Fitting a nanobody to the helical face of KhpA

The helices of KhpA, an RNA-binding protein from Actinomycetota, present a surface on which aliphatic side chains and a tyrosine lie alongside charged residues. A binder has to cover the nonpolar groups closely while leaving the charges either paired or exposed to water. Here a nanobody was mutated against this site in successive trials, each built on and compared with the best design so far. All structures and changes in binding were computed by evaluating predicted interfaces, and none was measured.

The target sequence was: MSEAPPGTLDDDREGAPEDDDLDDDLGNRIPGAAATAVLEYLVKALVDDPDAVELDVDEDRRGLRMQVRVGPGDMGRVIGRRGRLANAIRTVVRAAAVDDGVAVDVDFVD

The starting nanobody was: EVQLVESGGGVVQPGGSLRLSCVASRIDDSLELMAWYRQTPGNQRDWLATIVSGGAAAYADSVKGRFTVSRDNAKNTVYLQMNSLRPEDTALYYCRDFVSGYWGQGTLVTVSS

Co-folded model of the target and the binder:
Amino acid sequence: MSEAPPGTLDDDREGAPEDDDLDDDLGNRIPGAAATAVLEYLVKALVDDPDAVELDVDEDRRGLRMQVRVGPGDMGRVIGRRGRLANAIRTVVRAAAVDDGVAVDVDFVD
Amino acid sequence: EVQLVESGGGVVQPGGSLRLSCVASRIDDSLELMAWYRQTPGNQRDWLATIVSGGAAAYADSVKGRFTVSRDNAKNTVYLQMNSLRPEDTALYYCRDFVSGYWGQGTLVTVSS
Repeated sequence: MSEAPPGTLDDDREGAPEDDDLDDDLGNRIPGAAATAVLEYLVKALVDDPDAVELDVDEDRRGLRMQVRVGPGDMGRVIGRRGRLANAIRTVVRAAAVDDGVAVDVDFVD
Repeated sequence: EVQLVESGGGVVQPGGSLRLSCVASRIDDSLELMAWYRQTPGNQRDWLATIVSGGAAAYADSVKGRFTVSRDNAKNTVYLQMNSLRPEDTALYYCRDFVSGYWGQGTLVTVSS
């Protein structure tokens, strides 16, 4: 990530990372697990081909970026008229993320 | 504009059950994503469950296993079956249509011993 960062993550120094693998062992580090599960489940329930759904989740300083791809012909089913269903899905995923304590951004990508 | 009316709230003892209903009318777009929320005084509304038109549902961890959302599309109605109720479930319960963003007026559930 910067890790490039200088390495071992010395830029989020502020009590964070480089400082050790030990901190990484302290607990479950599945940020956004509830939000990710909700997004995947809802999108698969809305499309004709659930097996073609792919979800990529990246974490950055702003939170999680979730990119959703769907099979041919399914994008209109998740976007909805005037984009309203996509916005509704974003709202549900953000609501689920409140318990995870993480900001999320959901993109539906071709 | 969609209009949502909740009903079925009431007073029940801990461990009891209630079923809430939310009837939608004046529908001008799909009811593809419907939800239940609840609110205690002084707090924001908490999301509880969402259901898609095909019947698949997702739940907040706090209610998973005790609450079940379902729907009857022919009646434009969404239900929340609440089992194993606890005093902390006391709240005003709201139905929401995520596509339109509109809320119902709420129905009160009181769980008291």

Numbering is sequential along each chain rather than by an antibody scheme. In the starting model, all three binding loops, CDR1 to CDR3, reached the target, and framework Trp47 lay against the target's Val92, Ala95 and Ala96.

Trial 1 introduced L33I+S100D. Leu33 in CDR1 had nestled among the target's Leu42, Leu85, Ala88 and Ile89, while Ser100 in CDR3 grazed its Arg84. The pair was predicted to weaken binding greatly. No reliable pose emerged, although isoleucine, which branches nearer the backbone, may have fitted that hydrophobic patch poorly.

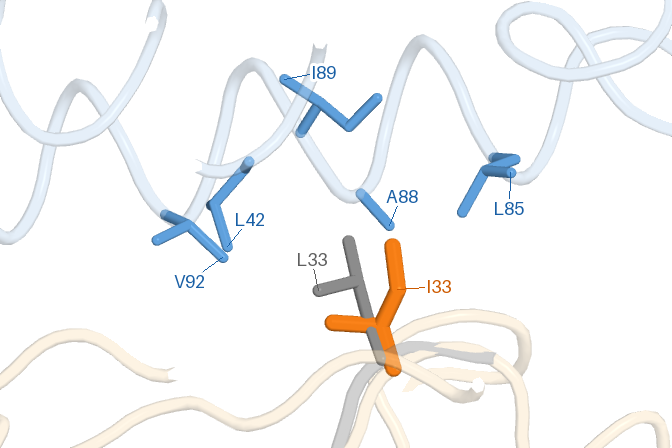
L33I laid onto the earlier pose, with the old side chain gray, the new one orange, and target Leu42, Leu85, Ala88, Ile89 and Val92 blue. Only one of the repeated predictions is pictured each time, with dashes for its possible hydrogen bonds; the description keeps to bonds found in a majority of the models.

In trial 2, D29S+A56S replaced a CDR1 aspartate salt-bridged to target Arg84 and a CDR2 alanine resting on target Tyr41. This variant was expected to be a weaker binder. Ser56 still met the tyrosine, but Ser29 had no lasting contact, making the lost charge pair the likelier cause.

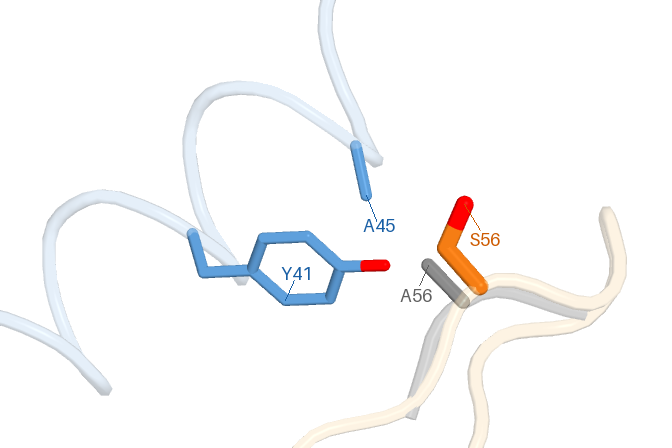
A56S beside target Tyr41 and Ala45.

Trial 3, L33M+T50E, altered the leucine in the hydrophobic patch and a CDR2 threonine that touched target Val92. It was computed to be highly unfavorable. The binder could not be placed with confidence; burying a carboxylate beside valine would plausibly be costly, but the flexible methionine may also have contributed.

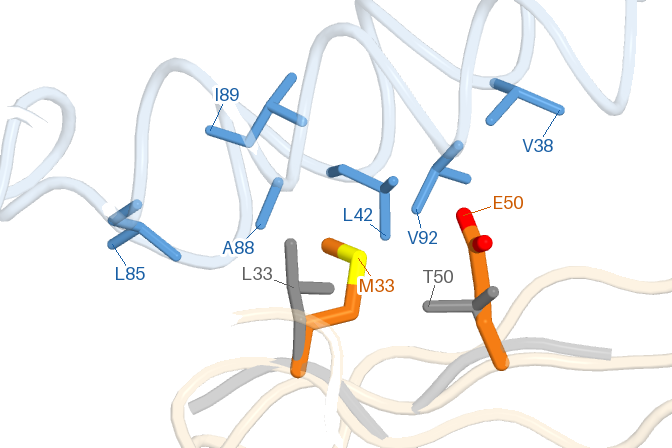
L33M+T50E laid onto the earlier pose, with target Val38, Leu42, Leu85, Ala88, Ile89 and Val92.

Trial 4 made L33F+R96V, changing the same leucine and a CDR3 arginine that skimmed target Thr91. The variant was predicted to bind more weakly. Phe33 reached target Val92 but left Leu42, Val96 found no steady partner, and the binder's Glu32 parted from target Leu46. The ring may have seated CDR1 differently, though its effect was not isolated.

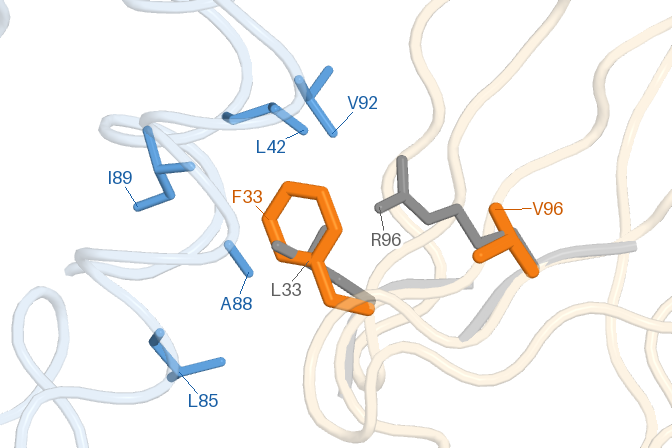
L33F+R96V with target Leu42, Leu85, Ala88, Ile89 and Val92, the old binder laid onto the new pose.

Trial 5 combined V52A+F98V. Val52 in CDR2 had touched target Leu46, and Phe98 in CDR3 had covered target Ala88, Thr91 and Val92. Together the mutations were predicted to strengthen binding greatly, and both were carried forward. Ala52 made no steady contact, whereas Val98 kept the phenylalanine's partners. The binder's Glu32 left target Leu46, and framework Asp61 gained a backbone hydrogen bond to target Asp99, despite their like charges. Smaller side chains may have let the nanobody settle more comfortably on the helices, but neither mutation can be credited alone.

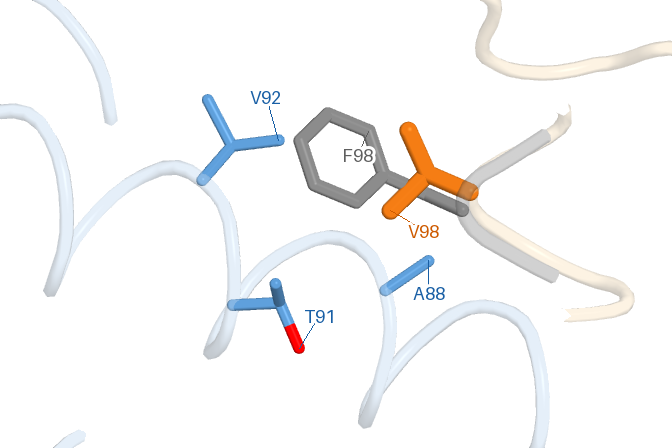
F98V against target Ala88, Thr91 and Val92.

Trial 6, D28S+D29Q, neutralized two CDR1 aspartates. Asp28 had no stable partner, and Asp29 at this stage only brushed target Arg84. The change was predicted to diminish binding. Contacts at both positions stayed much the same and did not explain this, although a longer-range attraction to the arginine may have been lost.

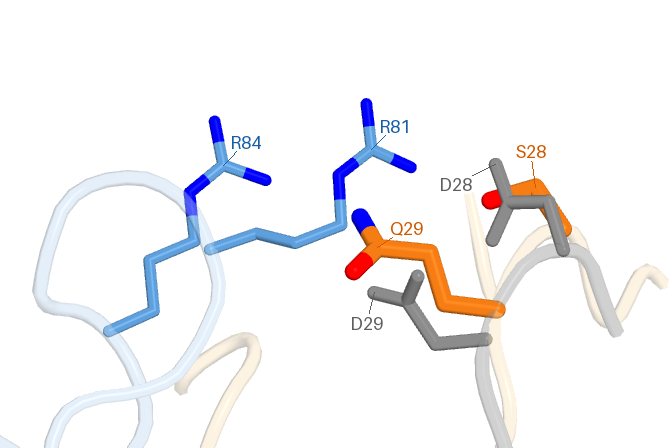
D28S+D29Q near target Arg81 and Arg84.

In trial 7, A58V enlarged a CDR2 residue that touched target Val38. The variant was predicted to bind more tightly and became the best design so far. Val58 retained that contact and extended to target Tyr41 and Leu42, although the binder's Val98 lost target Val92. The added methyl groups probably buried nonpolar surface that alanine could not reach.

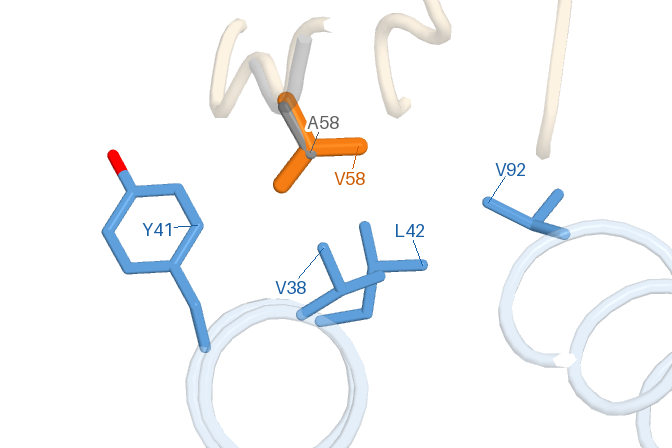
A58V among target Val38, Tyr41, Leu42 and Val92.

Trial 8, A57G, removed the neighboring CDR2 methyl group, which lay at the edge of target Tyr41. Predicted binding was essentially unchanged. Glycine kept the marginal contact, suggesting that the methyl contributed little. Elsewhere, Val98 regained target Val92 and Asp61 lost its packing against target Asp99.

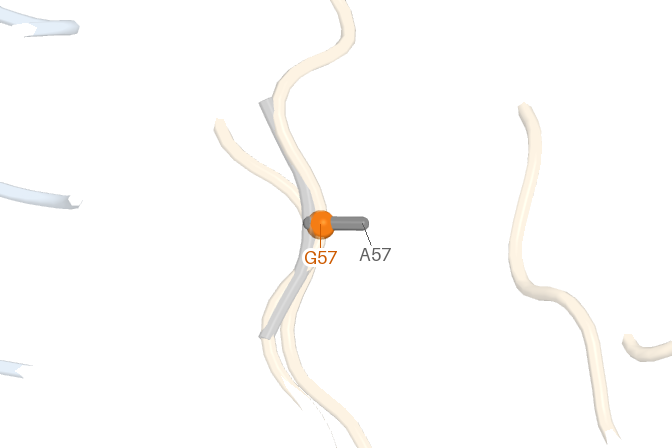
A57G, with the old binder laid onto the new pose and no target residue close enough to draw.

Trial 9 applied L33A to the leucine, which now lay against target Leu85, Ala88 and Ile89. This mutation alone was predicted to weaken binding sharply. No dependable pose was found. Alanine presumably left a hydrophobic space unfilled, implying that the leucine served as an anchor.

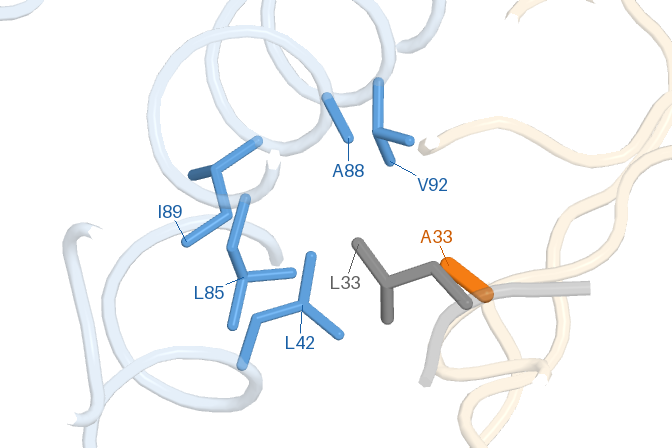
L33A with target Leu42, Leu85, Ala88, Ile89 and Val92.

Trial 10, L33Y+V99L, changed that leucine together with a CDR3 valine resting on target Arg84. The result was expected to be a far weaker binder. Its placement was uncertain, but tyrosine would bring both a rigid ring and a polar hydroxyl to an aliphatic patch that might accommodate neither.

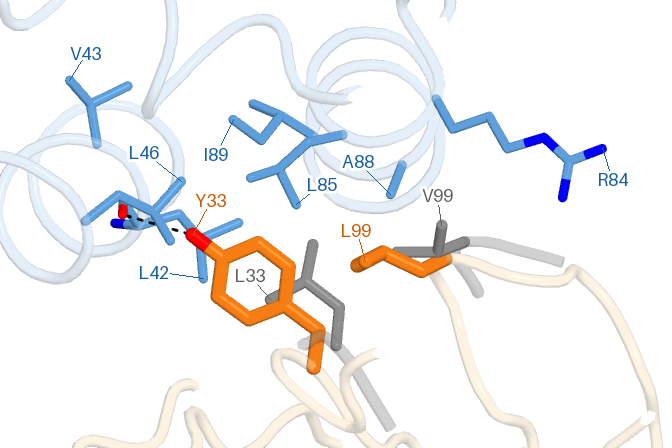
L33Y+V99L with target residues including Leu42, Arg84, Leu85, Ala88 and Ile89.

In trial 11, A57S+V99L replaced the alanine bordering target Tyr41 and the valine on target Arg84. The pair was computed to be roughly neutral and was not kept. Ser57 remained peripheral, while Leu99 added contacts with target Leu85 and Ala88 to no evident benefit. This tolerance pointed to Tyr33 as the main liability in trial 10.

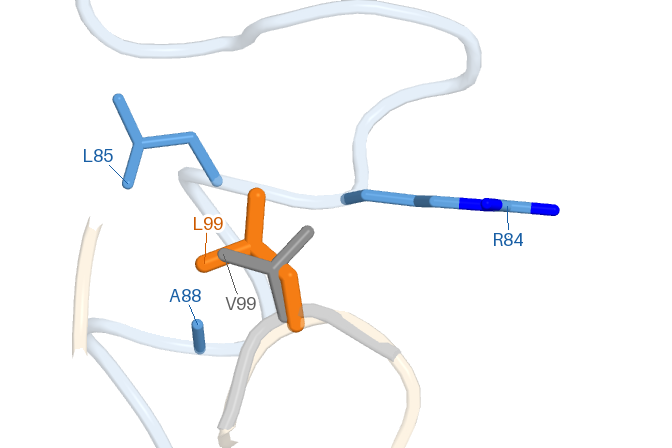
V99L beside target Arg84, Leu85 and Ala88.

Trial 12 made V99M at the same contact with target Arg84. Modelled binding hardly moved, and valine stayed. Met99 touched target Leu85 as well as the arginine, while Asp61 lost its packing against target Asp99. Position 99 seemed to have room for longer nonpolar side chains without rewarding them.

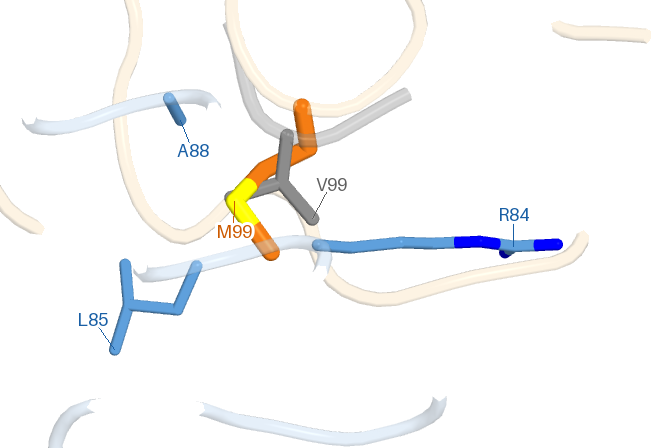
V99M beside target Arg84 and Leu85.

Trial 13 introduced E32W+A56I. Glu32 in CDR1 by now formed a salt bridge with target Arg77, and Ala56 still lay on target Tyr41. The mutations were predicted to diminish binding substantially. Trp32 instead met target Leu85, Ile56 moved to target Ala45, and the salt bridge from Asp29 to target Arg84, present in the best design so far, also disappeared. The combined bulk may have disturbed the fit beyond the mutated positions.

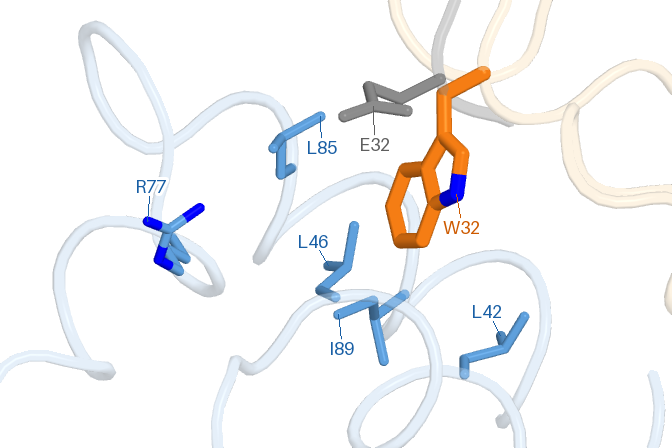
E32W with target Leu42, Leu46, Arg77, Leu85 and Ile89.

Trial 14, V58S, replaced the valine spanning target Val38, Tyr41 and Leu42. The variant was predicted to bind much more weakly. Of those partners, serine retained only Val38, and the pose shifted, bringing CDR3 onto target Leu85 and Val92. A small polar group probably covered the patch poorly and paid a price for shedding water, consistent with valine's advantage over alanine.

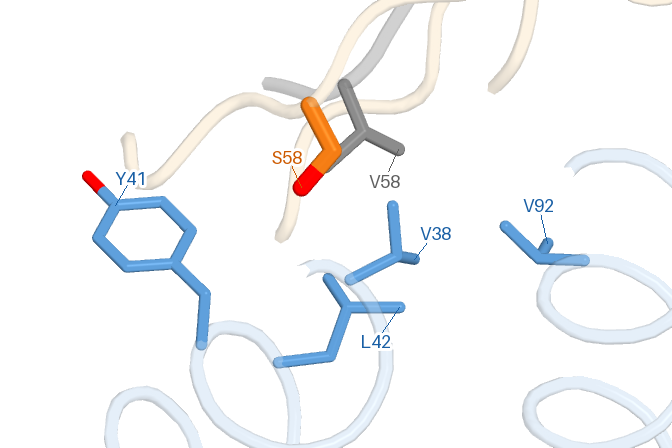
V58S among target Val38, Tyr41, Leu42 and Val92.

In trial 15, V98A shortened the CDR3 residue lying on target Ala88 and Thr91. This was computed to be unfavorable. Ala98 scarcely reached target Ala88, and a new contact between Val99 and target Leu85 apparently did not compensate. Valine had been large enough to stand in for phenylalanine, but alanine seemed too short to cover the helix.

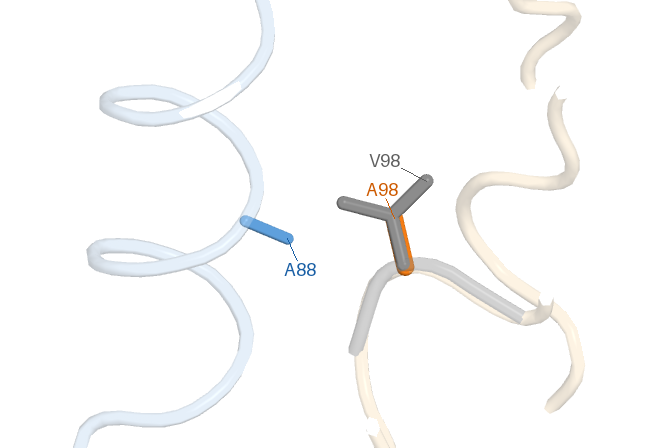
V98A near target Ala88, the old binder laid onto the new pose.

Trial 16, L33W+V58S, changed the leucine on target Leu85, Ala88 and Ile89 and the valine on target Val38, Tyr41 and Leu42. The combination was predicted to weaken binding severely, and it yielded no trustworthy pose. Because V58S had been very costly alone, the tryptophan's share could not be judged.

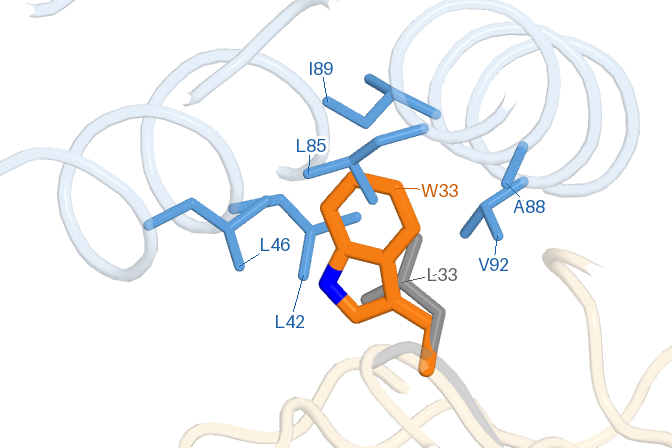
L33W laid onto the earlier pose, with target Leu42, Leu46, Leu85, Ala88, Ile89 and Val92.

Trial 17 paired D29G+S100D. Asp29 had been salt-bridged to target Arg84, while Ser100 had no persistent contact. The variant was expected to bind about as well as the best design so far and was not adopted. Gly29 lost the arginine, but Asp100 took over the salt bridge, and Val99 gained target Ala88. The arginine could apparently be served by a carboxylate from either CDR1 or CDR3. The tolerance of S100D here also cast suspicion on L33I in trial 1, although the backgrounds differed.

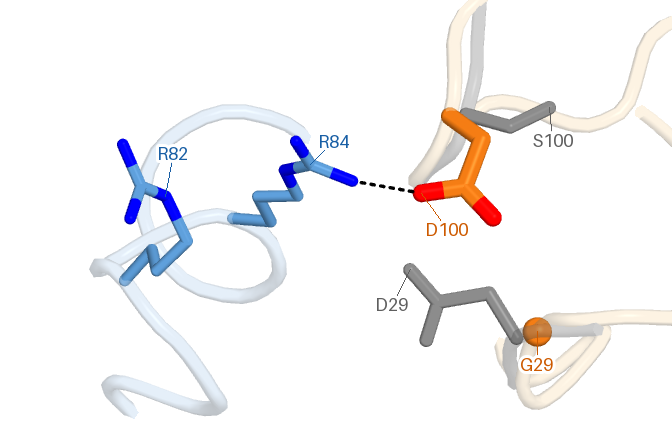
D29G+S100D near target Arg82 and Arg84.

Trial 18 made V98A+S100Q, replacing the valine on target Ala88 and Thr91 and the same unengaged serine. The variant was predicted to bind more weakly. Ala98 and Gln100 made only glancing contact with target Ala88 and Arg84, respectively. The pose shifted, and although Val99 gained target Leu85, the binder's Asp29, Leu33 and Val58 lost their respective interactions with target Arg84, Ile89 and Leu42. Given trial 15, V98A was plausibly enough to account for the decline.

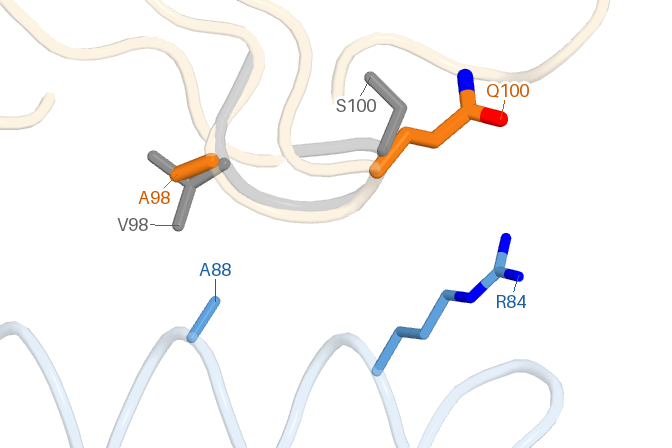
V98A+S100Q near target Arg84 and Ala88, the old binder laid onto the new pose.

In trial 19, E32M+A56V replaced the glutamate paired with target Arg77 and the alanine on target Tyr41. Computed binding stayed about level, so neither mutation was retained. Met32 met target Leu85 and Val56 met target Ala45, while Val98 and Val99 gained target Val92 and Ala88, respectively. Nonpolar contact may have offset the lost salt bridge, which suggests that trial 13 suffered from more than the removal of the glutamate.

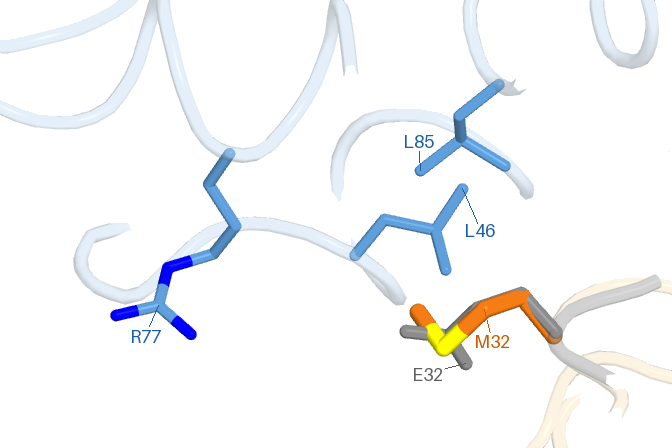
E32M with target Leu46, Arg77 and Leu85.

The best design overall carried V52A+A58V+F98V. Its interface was modelled with confidence, and it was expected to be a far stronger binder than the starting nanobody.

Its sequence was: EVQLVESGGGVVQPGGSLRLSCVASRIDDSLELMAWYRQTPGNQRDWLATIASGGAAVYADSVKGRFTVSRDNAKNTVYLQMNSLRPEDTALYYCRDVVSGYWGQGTLVTVSS

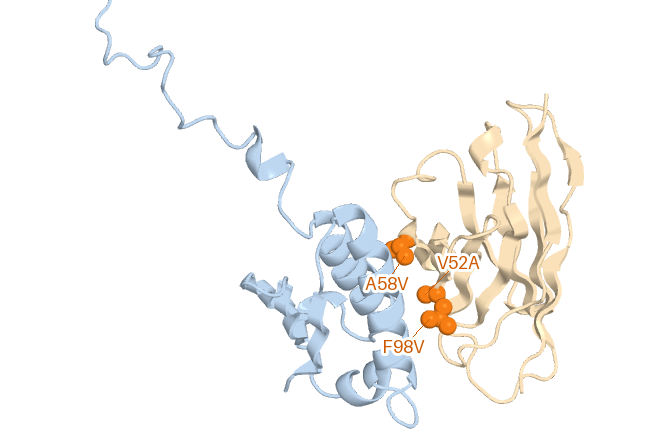
The final complex, with the target pale blue, the binder pale orange and the side chains changed by V52A+A58V+F98V as orange spheres.

Against this face of KhpA, the predictions favored a binder built around medium-sized aliphatic side chains: Leu33 on target Leu85, Ala88 and Ile89; Val58 on target Val38, Tyr41 and Leu42; and Val98, introduced together with Ala52, on target Ala88 and Thr91. The binder's Trp47 and Thr50 covered the area around target Val92, though neither was tested alone. The predictions also favored a carboxylate near target Arg84, supplied from binder position 29 or 100, whereas the salt bridge to target Arg77 appeared replaceable and binder positions 57 and 99 tolerated modest changes. They argued against replacing Leu33, placing serine at 58 or trimming 98 to alanine and, less certainly because the mutations came in pairs, against a charge at 50 or bulky residues at both 32 and 56.